# Reading the interface between a minibinder and a STAS domain-containing protein

## The starting design

The target is a STAS domain-containing protein from Pseudomonadota, possibly just one domain of it, and the binder is a 66-residue minibinder.

Target sequence: MDDSFIAKPLGRRQIDQAYPLVCVIAPGLAVEQWRAFAAAVLEAGGDAAARSGIMTVQNARGYLHGLFSYAIEEHLRHGRVMSVENFVVLDLFDVPGVAGTLLQAMDGLARGLGCAAIHTTLPERCVFDDITNNPIADCFFTEGHRRETVRLCKSLDSVNDNRSPDRKPERVGRRETE

Starting design: MTKEEAIEEMKEKLEFIKKGGGSPSKEDIIYYVKIFYKAFKNDDEDFDFDLEEIIQIILSIFLSNQ

Co-folded model of the target and the binder:
């Protein structure tokens, strides 16, 4: 195992290399969707007025072990914040080296960009599934991140051009658990 | 999915990984063996891989066209 991880921005030549890592948090994502997202985020990051980018952790041979995407936003309560999404570590067995390096880079990046806070979106299972020993959430909490809000999602895909409203819902079983 | 489909997904992902890195070390190979073995073990209801089979697939991809 490489003794060191290096935090640095995703290179344009590494966009395809990062695809399998992103698939960990976005199963079924088409490579073209990833390419479009990454290209847009990296292009916007070159504009000083709209800071966005993708930070990675790599070993010395250039193999990616983790990444997150970010954008600078104005938040009603916190002012200037760094919004972090797509945080992923490829090591499913032990995360402290990779996650720690990413979180240190995240802190440095947000401070260097003048942010008053960092807002990170994590999958629900990372936060509420403690029984499976989810070290990602533990790393965040150890570094001072705290739960603040909940993001809800309503999919609008079923109303696209073909509309799939027919796949409907759990009939009688509309009694979803929450 | 079938075992054959799982192998093809693994090979496709390994090709993307290989394209961006330098010559892989033994540690890089071990790292990816652990990652994919864990992934298949978590989906093991449909098929059974042993560790040697995962290792051979990964070696064949990483050492081909090096």
């Amino acid at each position: 195992m490489d003794d060191s991880f290096i935090a640095k921005p995703l290179g344009r030549r590494q966009i395809d290399q990062a695809y399998p890592l992103v698939c960990v948090i976005a199963p079924g994502l088409a490579v073209e969707q990833w390419r479009a997202f990454a290209a847009a985020v990296l292009e916007a990051g070159g504009d000083a007025a709209a800071r966005s980018g993708i930070m990675t952790v790599q070993n010395a041979r250039g193999y990616l072990h983790g990444l997150f995407s970010y954008a600078i936003e104005e938040h009603l309560r916190h002012g200037r914040v760094m919004s972090v999404e797509n945080f992923v570590v490829l090591d499913l067995f032990d995360v402290p080296g990779v996650a720690g390096t990413l979180l240190q880079a995240m802190d440095g990046l947000a401070r260097g960009l003048g942010c008053a806070a960092i807002h990170t979106t994590l999958p629900e299972r990372c936060v509420f599934d403690d029984i499976t020993n989810n070290p990602i959430a533990d790393c965040f909490f150890t570094e001072g991140h705290r739960r603040e809000t909940v993001r809800l999602c309503k999919s609008l895909d079923s109303v696209n051009d073909n509309r799939s409203p027919d796949r409907k819902p759990e009939r009688v079983g509309r009694r979803e658990t929450e | 999915m079938t075992k054959e489909e799982a192998i093809e997904e693994m090979k496709e992902k390994l090709e993307f990984i290989k394209k961006g890195g330098g010559s892989p070390s033994k540690e890089d190979i071990i790292y990816y063996v652990k990652i994919f073995y864990k992934a298949f073990k978590n989906d093991d209801e449909d098929f059974d891989f042993d560790l040697e089979e995962i290792i051979q697939i990964i070696l064949s991809i990483f050492l081909s066209n090096q």

The binder docks through two helices and the loop between them. In helix 1, K13, F16 and I17 gather around the target's P20. The loop and the start of helix 2 meet the target's R61 and Y63, with the binder's D28 forming a salt bridge to R61. Further along, the binder's Y31, K34, I35 and K38 lie against the target loop from L90 to F93.

Nothing here is measured: the structures are computed, and each effect comes from comparing predicted interfaces. Every round makes replacements in the binder's parent sequence, the best design so far, and they carry forward only if the variant outperforms it.

## Helix 1, the loop and the start of helix 2

Problem: In round 1, what does F16→L + G21→L + K34→R do to the starting design?

Solution: It underperforms badly in silico, with no reliable docking to inspect. The binder's F16 rests against the target's D16, Y19, P20 and V31, and a smaller leucine may cover that patch poorly, though the other replacements could also contribute.

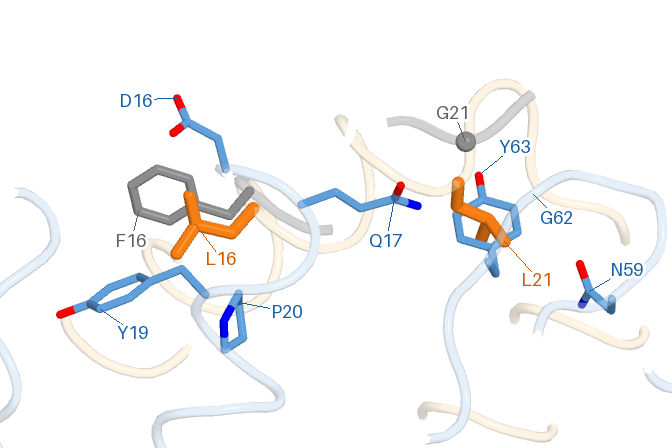
F16→L and G21→L, overlaid on the parent's pose near the target's Y19, P20 and Y63, with old side chains gray, new ones orange and target residues blue. Each close-up shows one of several predicted models, with close polar atoms joined by dashes; the text goes by what most predictions agree on, which may be fewer bonds.

Problem: Round 2 tries G21→L + D28→E. How does this pair fare?

Solution: It is predicted to improve binding greatly and becomes the parent sequence. Where glycine only grazed the target, L21 packs against its G62 and Y63 and makes a backbone hydrogen bond to R61. E28, one methylene longer than aspartate, keeps the R61 salt bridge and trades a hydrogen bond with the target's N59 for one with Y63.

The pose shifts too: the binder's G22 loses its hydrogen bonds, while its K19 gains a salt bridge to the target's D16. Neither replacement can take sole credit.

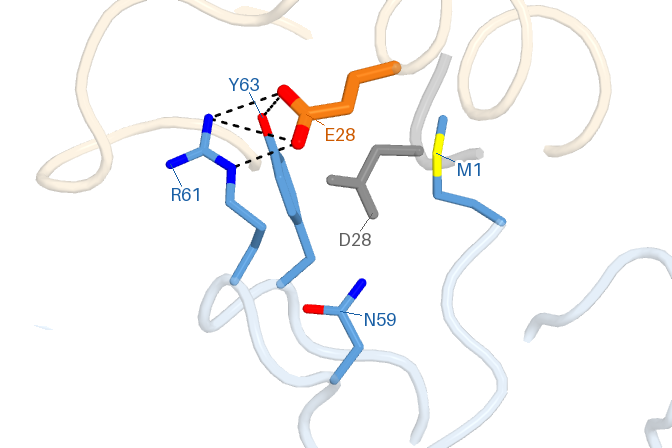
D28→E beside the target's N59, R61 and Y63.

Problem: What follows from K19→W + E28→K in round 3?

Solution: Binding is predicted to be severely impaired, and no convincing complex forms. Both replacements remove a salt bridge partner, and K28 would bring a positive charge to the target's R61, a plausible source of repulsion.

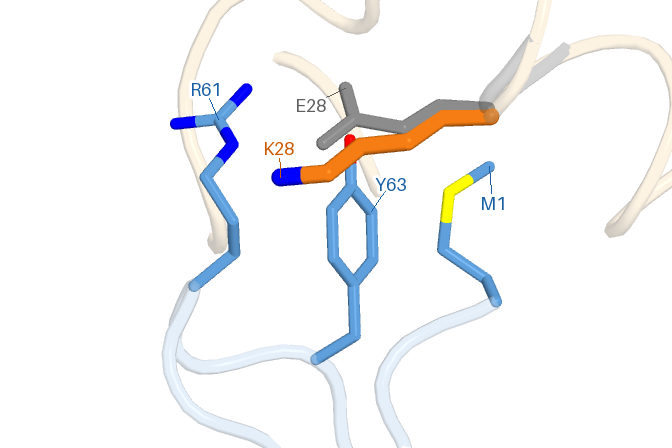
E28→K, overlaid on the parent's pose near the target's R61 and Y63.

Problem: Round 4 brings K13→M + I17→A + K19→A. Which way does the prediction move?

Solution: Expected affinity falls steeply, and the binder's placement becomes uncertain. In the parent, K13 contacts the target's P20, I17 its Y63 and K19 its D16. Alanine cannot keep the D16 salt bridge, which may be part of the cost.

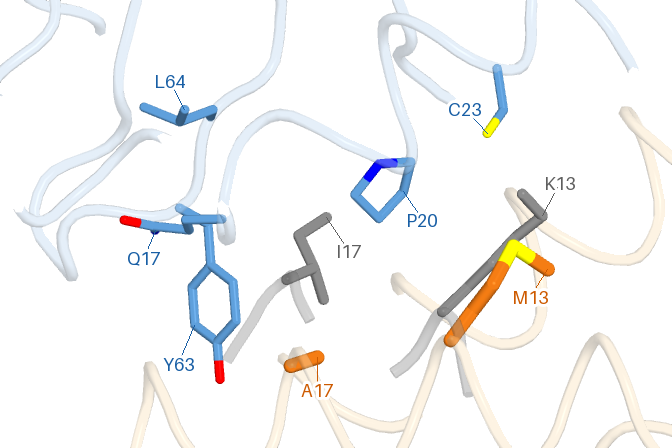
K13→M and I17→A, overlaid on the parent's pose near the target's P20, C23 and Y63.

Problem: How does L21→W + Y32→H + A39→E compare in round 5?

Solution: It underperforms by a wide margin in silico and yields no dependable pose. Tryptophan may be too bulky for the leucine's place, and histidine may miss the hydrogen bonds from the binder's Y32 to the target's N59 and H65. E39 would also put a charge near the target's nonpolar V24.

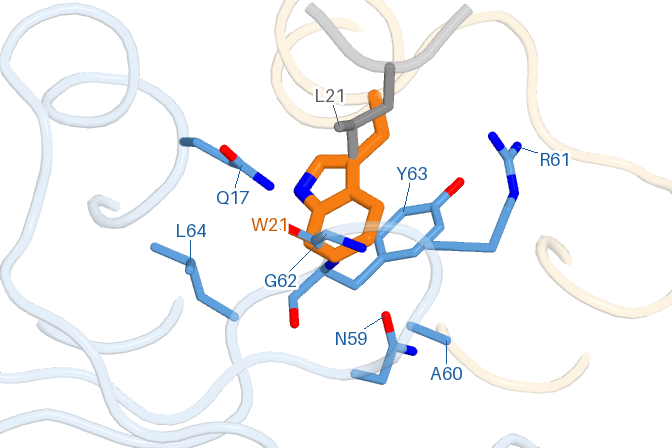
L21→W, overlaid on the parent's pose near the target's R61, G62 and Y63.

Problem: And K13→R + E28→V, in round 6?

Solution: The pair is expected to reduce affinity sharply, leaving the docking unresolved. Arginine preserves the charge at position 13, whereas valine can neither pair with the target's R61 nor hydrogen-bond to its Y63. That makes position 28 the likelier cause.

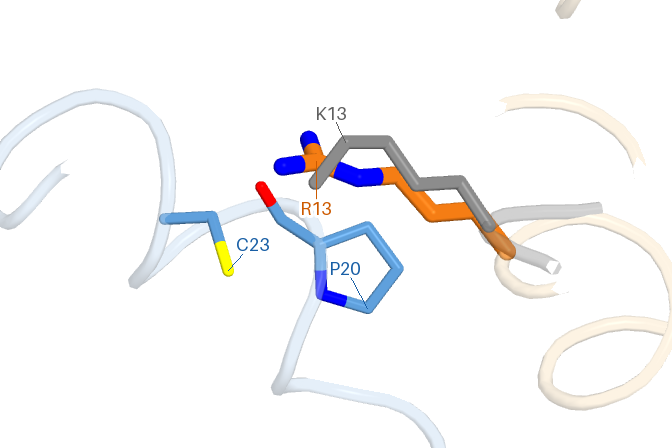
K13→R, overlaid on the parent's pose beside the target's P20 and C23.

Problem: Round 7 stays within chemical families with L21→F + E28→D. What is the effect?

Solution: The variant heavily underperforms in silico, without a trustworthy pose. Aspartate reached the target's R61 in the starting design, but may be too short for the shifted arrangement. Alternatively, a rigid ring at position 21 may fit poorly against the target's G62 and Y63.

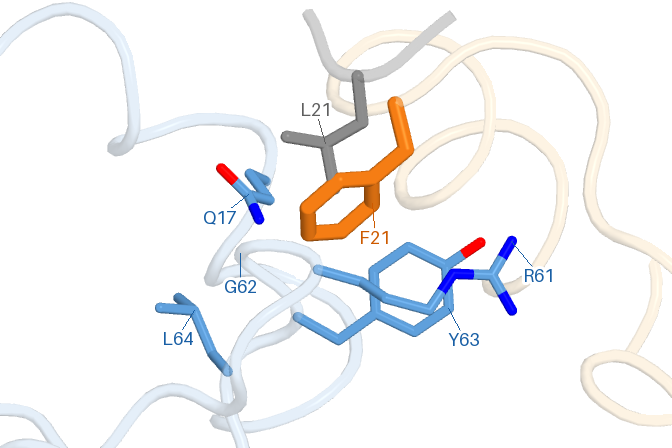
L21→F near the target's R61, G62 and Y63.

Problem: What does round 8 show for E28→D + Y32→R + F36→Y?

Solution: Predicted binding is greatly impaired, and no clear binding mode emerges. Besides shortening the acid, the variant removes the ring that lies against the target's Y63 and H65 and adds a hydroxyl to the one touching its P20. Any of these could be responsible.

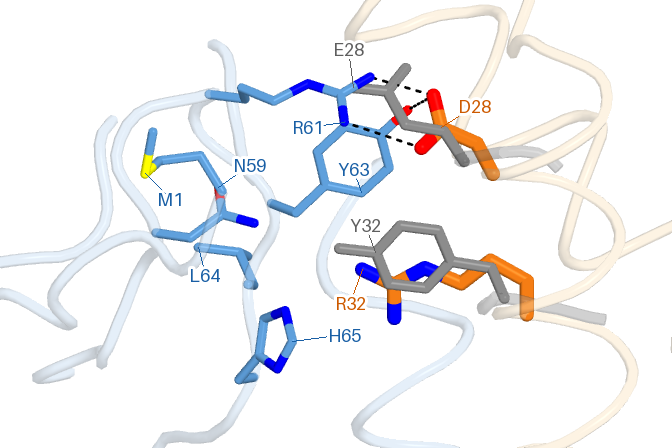
Y32→R and E28→D near the target's N59, R61, Y63 and H65.

Problem: Where does K19→Q + E27→D leave the design in round 9?

Solution: Far behind its parent in silico. Neutral Q19 only brushes the target's D16, so the salt bridge disappears, and the binder's Y32 loses its hydrogen bond to the target's N59. Since E27 had merely grazed the target's M1, losing the lysine is the more plausible explanation.

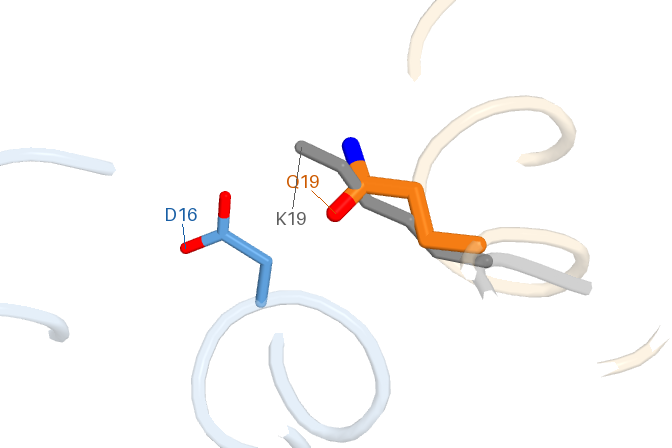
K19→Q beside the target's D16.

Problem: Round 10 combines F16→M + A39→E. What happens?

Solution: A large reduction in affinity is expected, with no settled pose. Methionine is hydrophobic but lacks the flat face that F16 offers the target's Y19 and P20. However, A39→E also appeared in round 5 and could itself be costly.

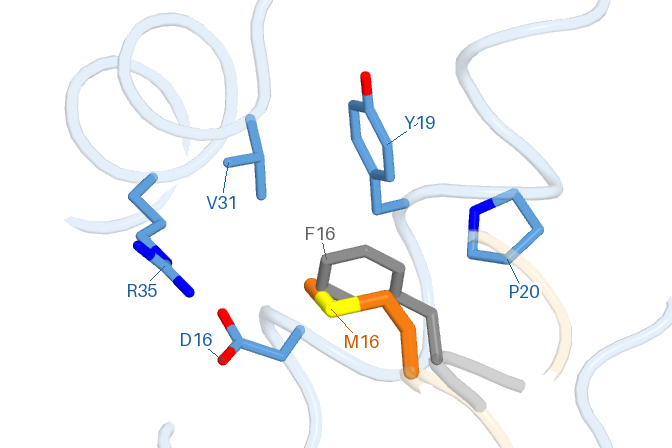
F16→M among the target's D16, Y19, P20 and V31.

## Along helix 2 and back to helix 1

Problem: In round 11, how does E28→Q + I35→V + D43→W perform?

Solution: It underperforms in silico. Q28 still hydrogen-bonds to the target's Y63 but cannot form the R61 salt bridge, which suggests that charge matters as well as length. The smaller V35 keeps the target's L92 but loses L90 and D91, and the binder's K19 loses its salt bridge. New packing between W43 and the target's P27 apparently does not compensate.

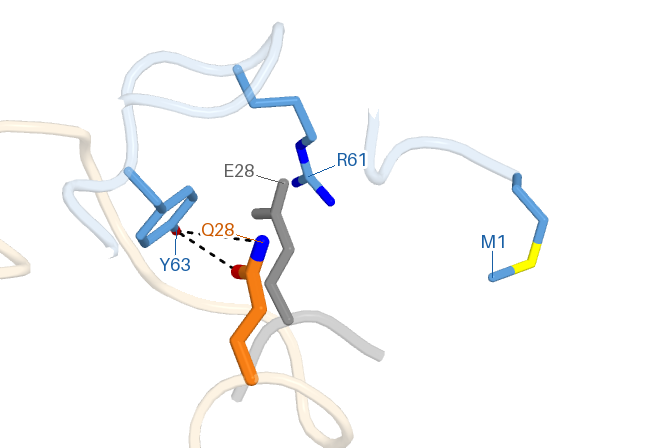
E28→Q beside the target's R61 and Y63.

Problem: What comes of I17→A + K18→S + N42→R in round 12?

Solution: The variant is expected to enhance affinity greatly, and all three replacements enter the parent sequence. A17 largely withdraws from the target's Y63, while S18 packs against it more closely than lysine did. N42 only skimmed the target's R125; R42 lies against it despite their like charges and hydrogen-bonds to the backbone of the target's V24.

Elsewhere, the binder's Y31 and Y32 give up hydrogen bonds and pack against the target's L90, and its K38 gains a salt bridge to the target's D91. The benefit may come from this overall resettling.

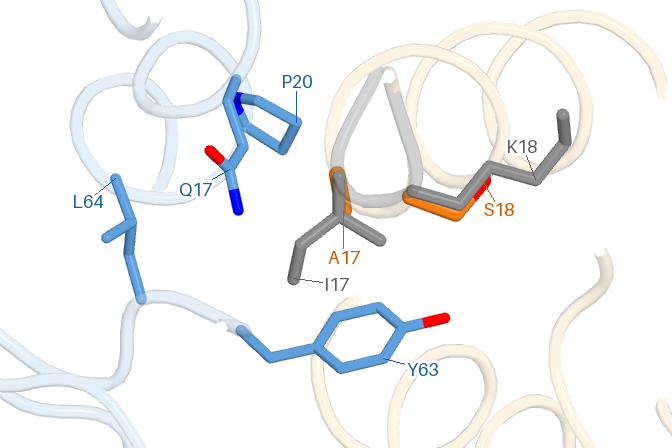
I17→A and K18→S near the target's Q17, P20 and Y63.

Problem: Round 13 makes K13→W + F16→K + Y31→M. How does it compare?

Solution: It is predicted to impair binding substantially. W13 touches the same target residues as lysine did, but K16 loses the target's D16 and V31, and M31 loses its L90 and F93. The binder's K38 salt bridge and E28 hydrogen bond also go. The original rings probably cover these surfaces better than flexible chains do.

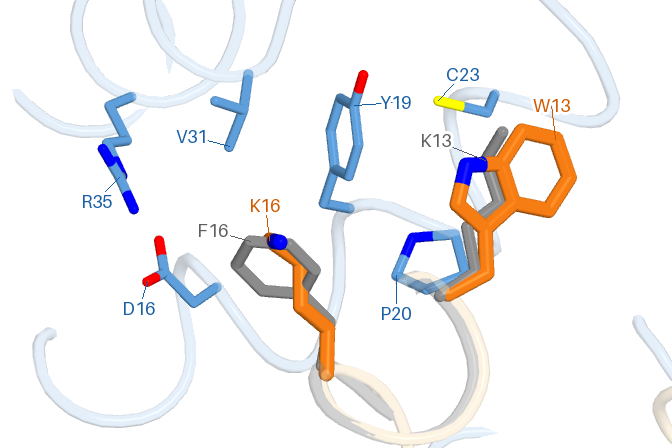
F16→K and K13→W near the target's Y19, P20, C23 and V31.

Problem: What about F16→K + S18→W + I35→Y in round 14?

Solution: In silico it underperforms severely and cannot be placed with confidence. The ring at position 16 is again missing, while the new rings may crowd the target's Y63 and its L90 and L92.

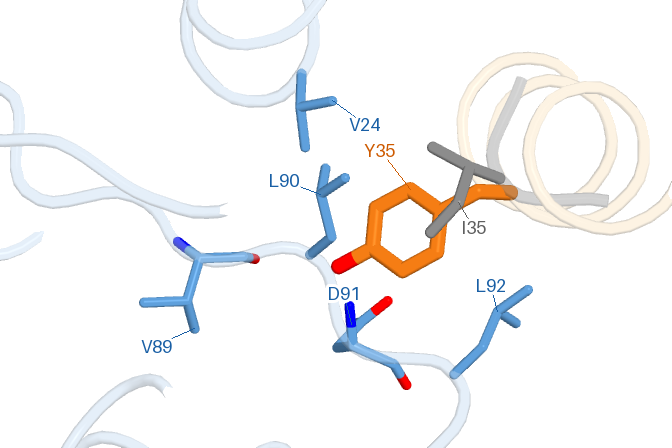
I35→Y, overlaid on the parent's pose near the target's L90, D91 and L92.

Problem: Round 15 introduces K13→Q + K19→A + R42→N. What is the result?

Solution: These replacements are expected to reduce affinity. Q13 loses the target's C23, A19 its D16, and N42 its V24 and R125. The binder's K38 salt bridge and its tyrosines' packing on the target's L90 also vanish. This undoes much of round 12's resettling, hinting that R42 supports it, although no variant tests that alone.

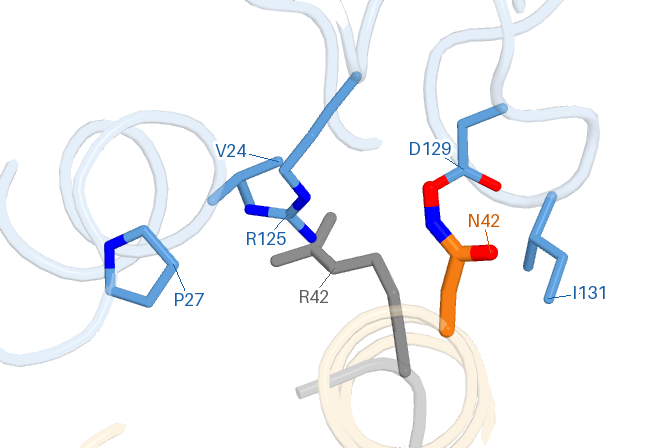
R42→N near the target's V24, R125 and D129.

Problem: How does round 16's F16→I + A17→W + L21→W fare?

Solution: Predicted binding is drastically impaired, and no credible pose remains. Isoleucine cannot reproduce the ring at position 16, and two tryptophans may overfill the space beside the target's Y63.

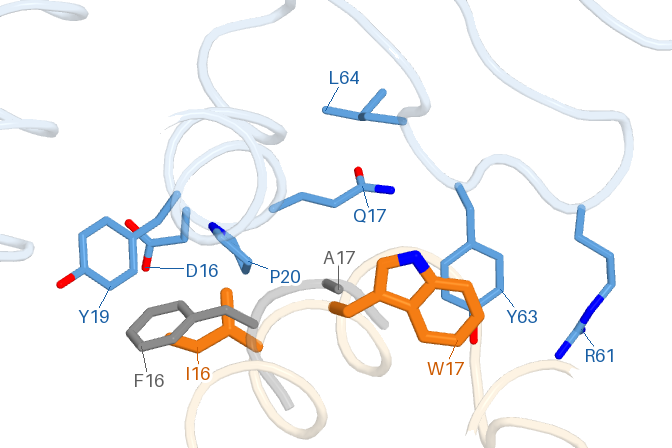
F16→I and A17→W, overlaid on the parent's pose near the target's Y19, P20 and Y63.

Problem: In round 17, what does Y32→W + R42→L + I58→A do?

Solution: It underperforms markedly in silico, and the pose shifts. W32 keeps the target's L90 but exchanges Y63 for P20. L42 contacts the target's I131 instead of V24 and R125, and the binder's K38 salt bridge is lost. Position 58, in helix 3, has no consistent target contact, so any effect there is presumably indirect.

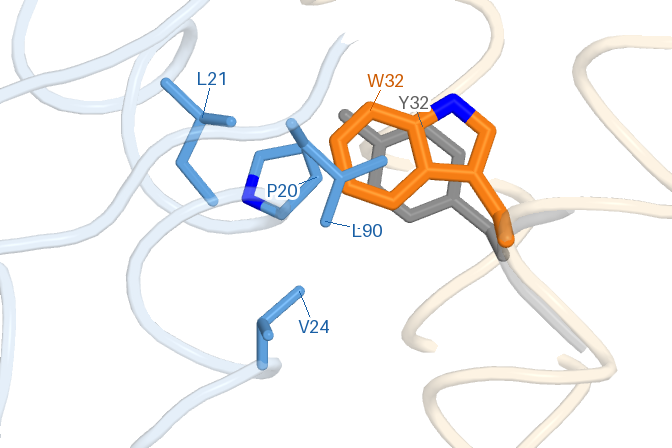
Y32→W near the target's P20, V24 and L90, with the parent binder overlaid on the new pose.

## The whole interface

The best design comes from round 12 and carries I17→A + K18→S + G21→L + D28→E + N42→R. It far outperforms the starting design in silico, with a confidently predicted interface.

Final design: MTKEEAIEEMKEKLEFASKGLGSPSKEEIIYYVKIFYKAFKRDDEDFDFDLEEIIQIILSIFLSNQ

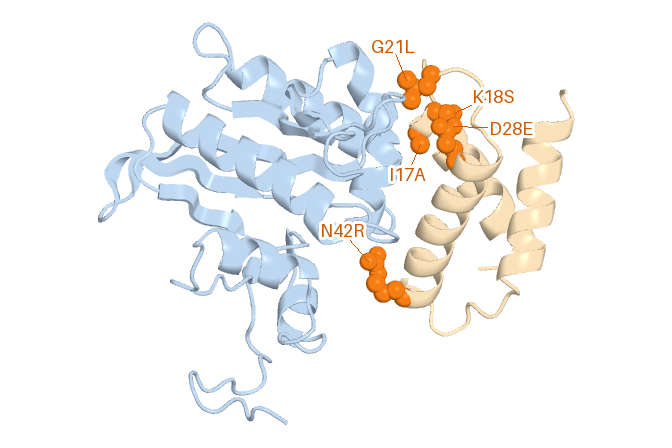
The final complex, with the target pale blue, the binder pale orange and side chains that differ from the start as orange spheres.

What does this target want from a binder? Since replacements always came in groups, each preference is an inference. Around the target's P20, the predictions favor phenylalanine at binder position 16, supported by K13 and F36, with lysine at 19 to pair with the target's D16. Around the target's R61 and Y63, they favor glutamate at 28, leucine at 21 and small side chains at 17 and 18.

Along helix 2, they favor tyrosines at 31 and 32 and isoleucine at 35 against the target's L90 to F93 loop, lysine at 38 for its D91, and arginine at 42 to reach the backbone of its V24. They weigh against shortening, neutralizing or reversing the acid at 28, removing the charge at 19, replacing the rings at 16, 31 or 32, adding an acid at 39, and crowding the target's Y63 with large aromatic side chains.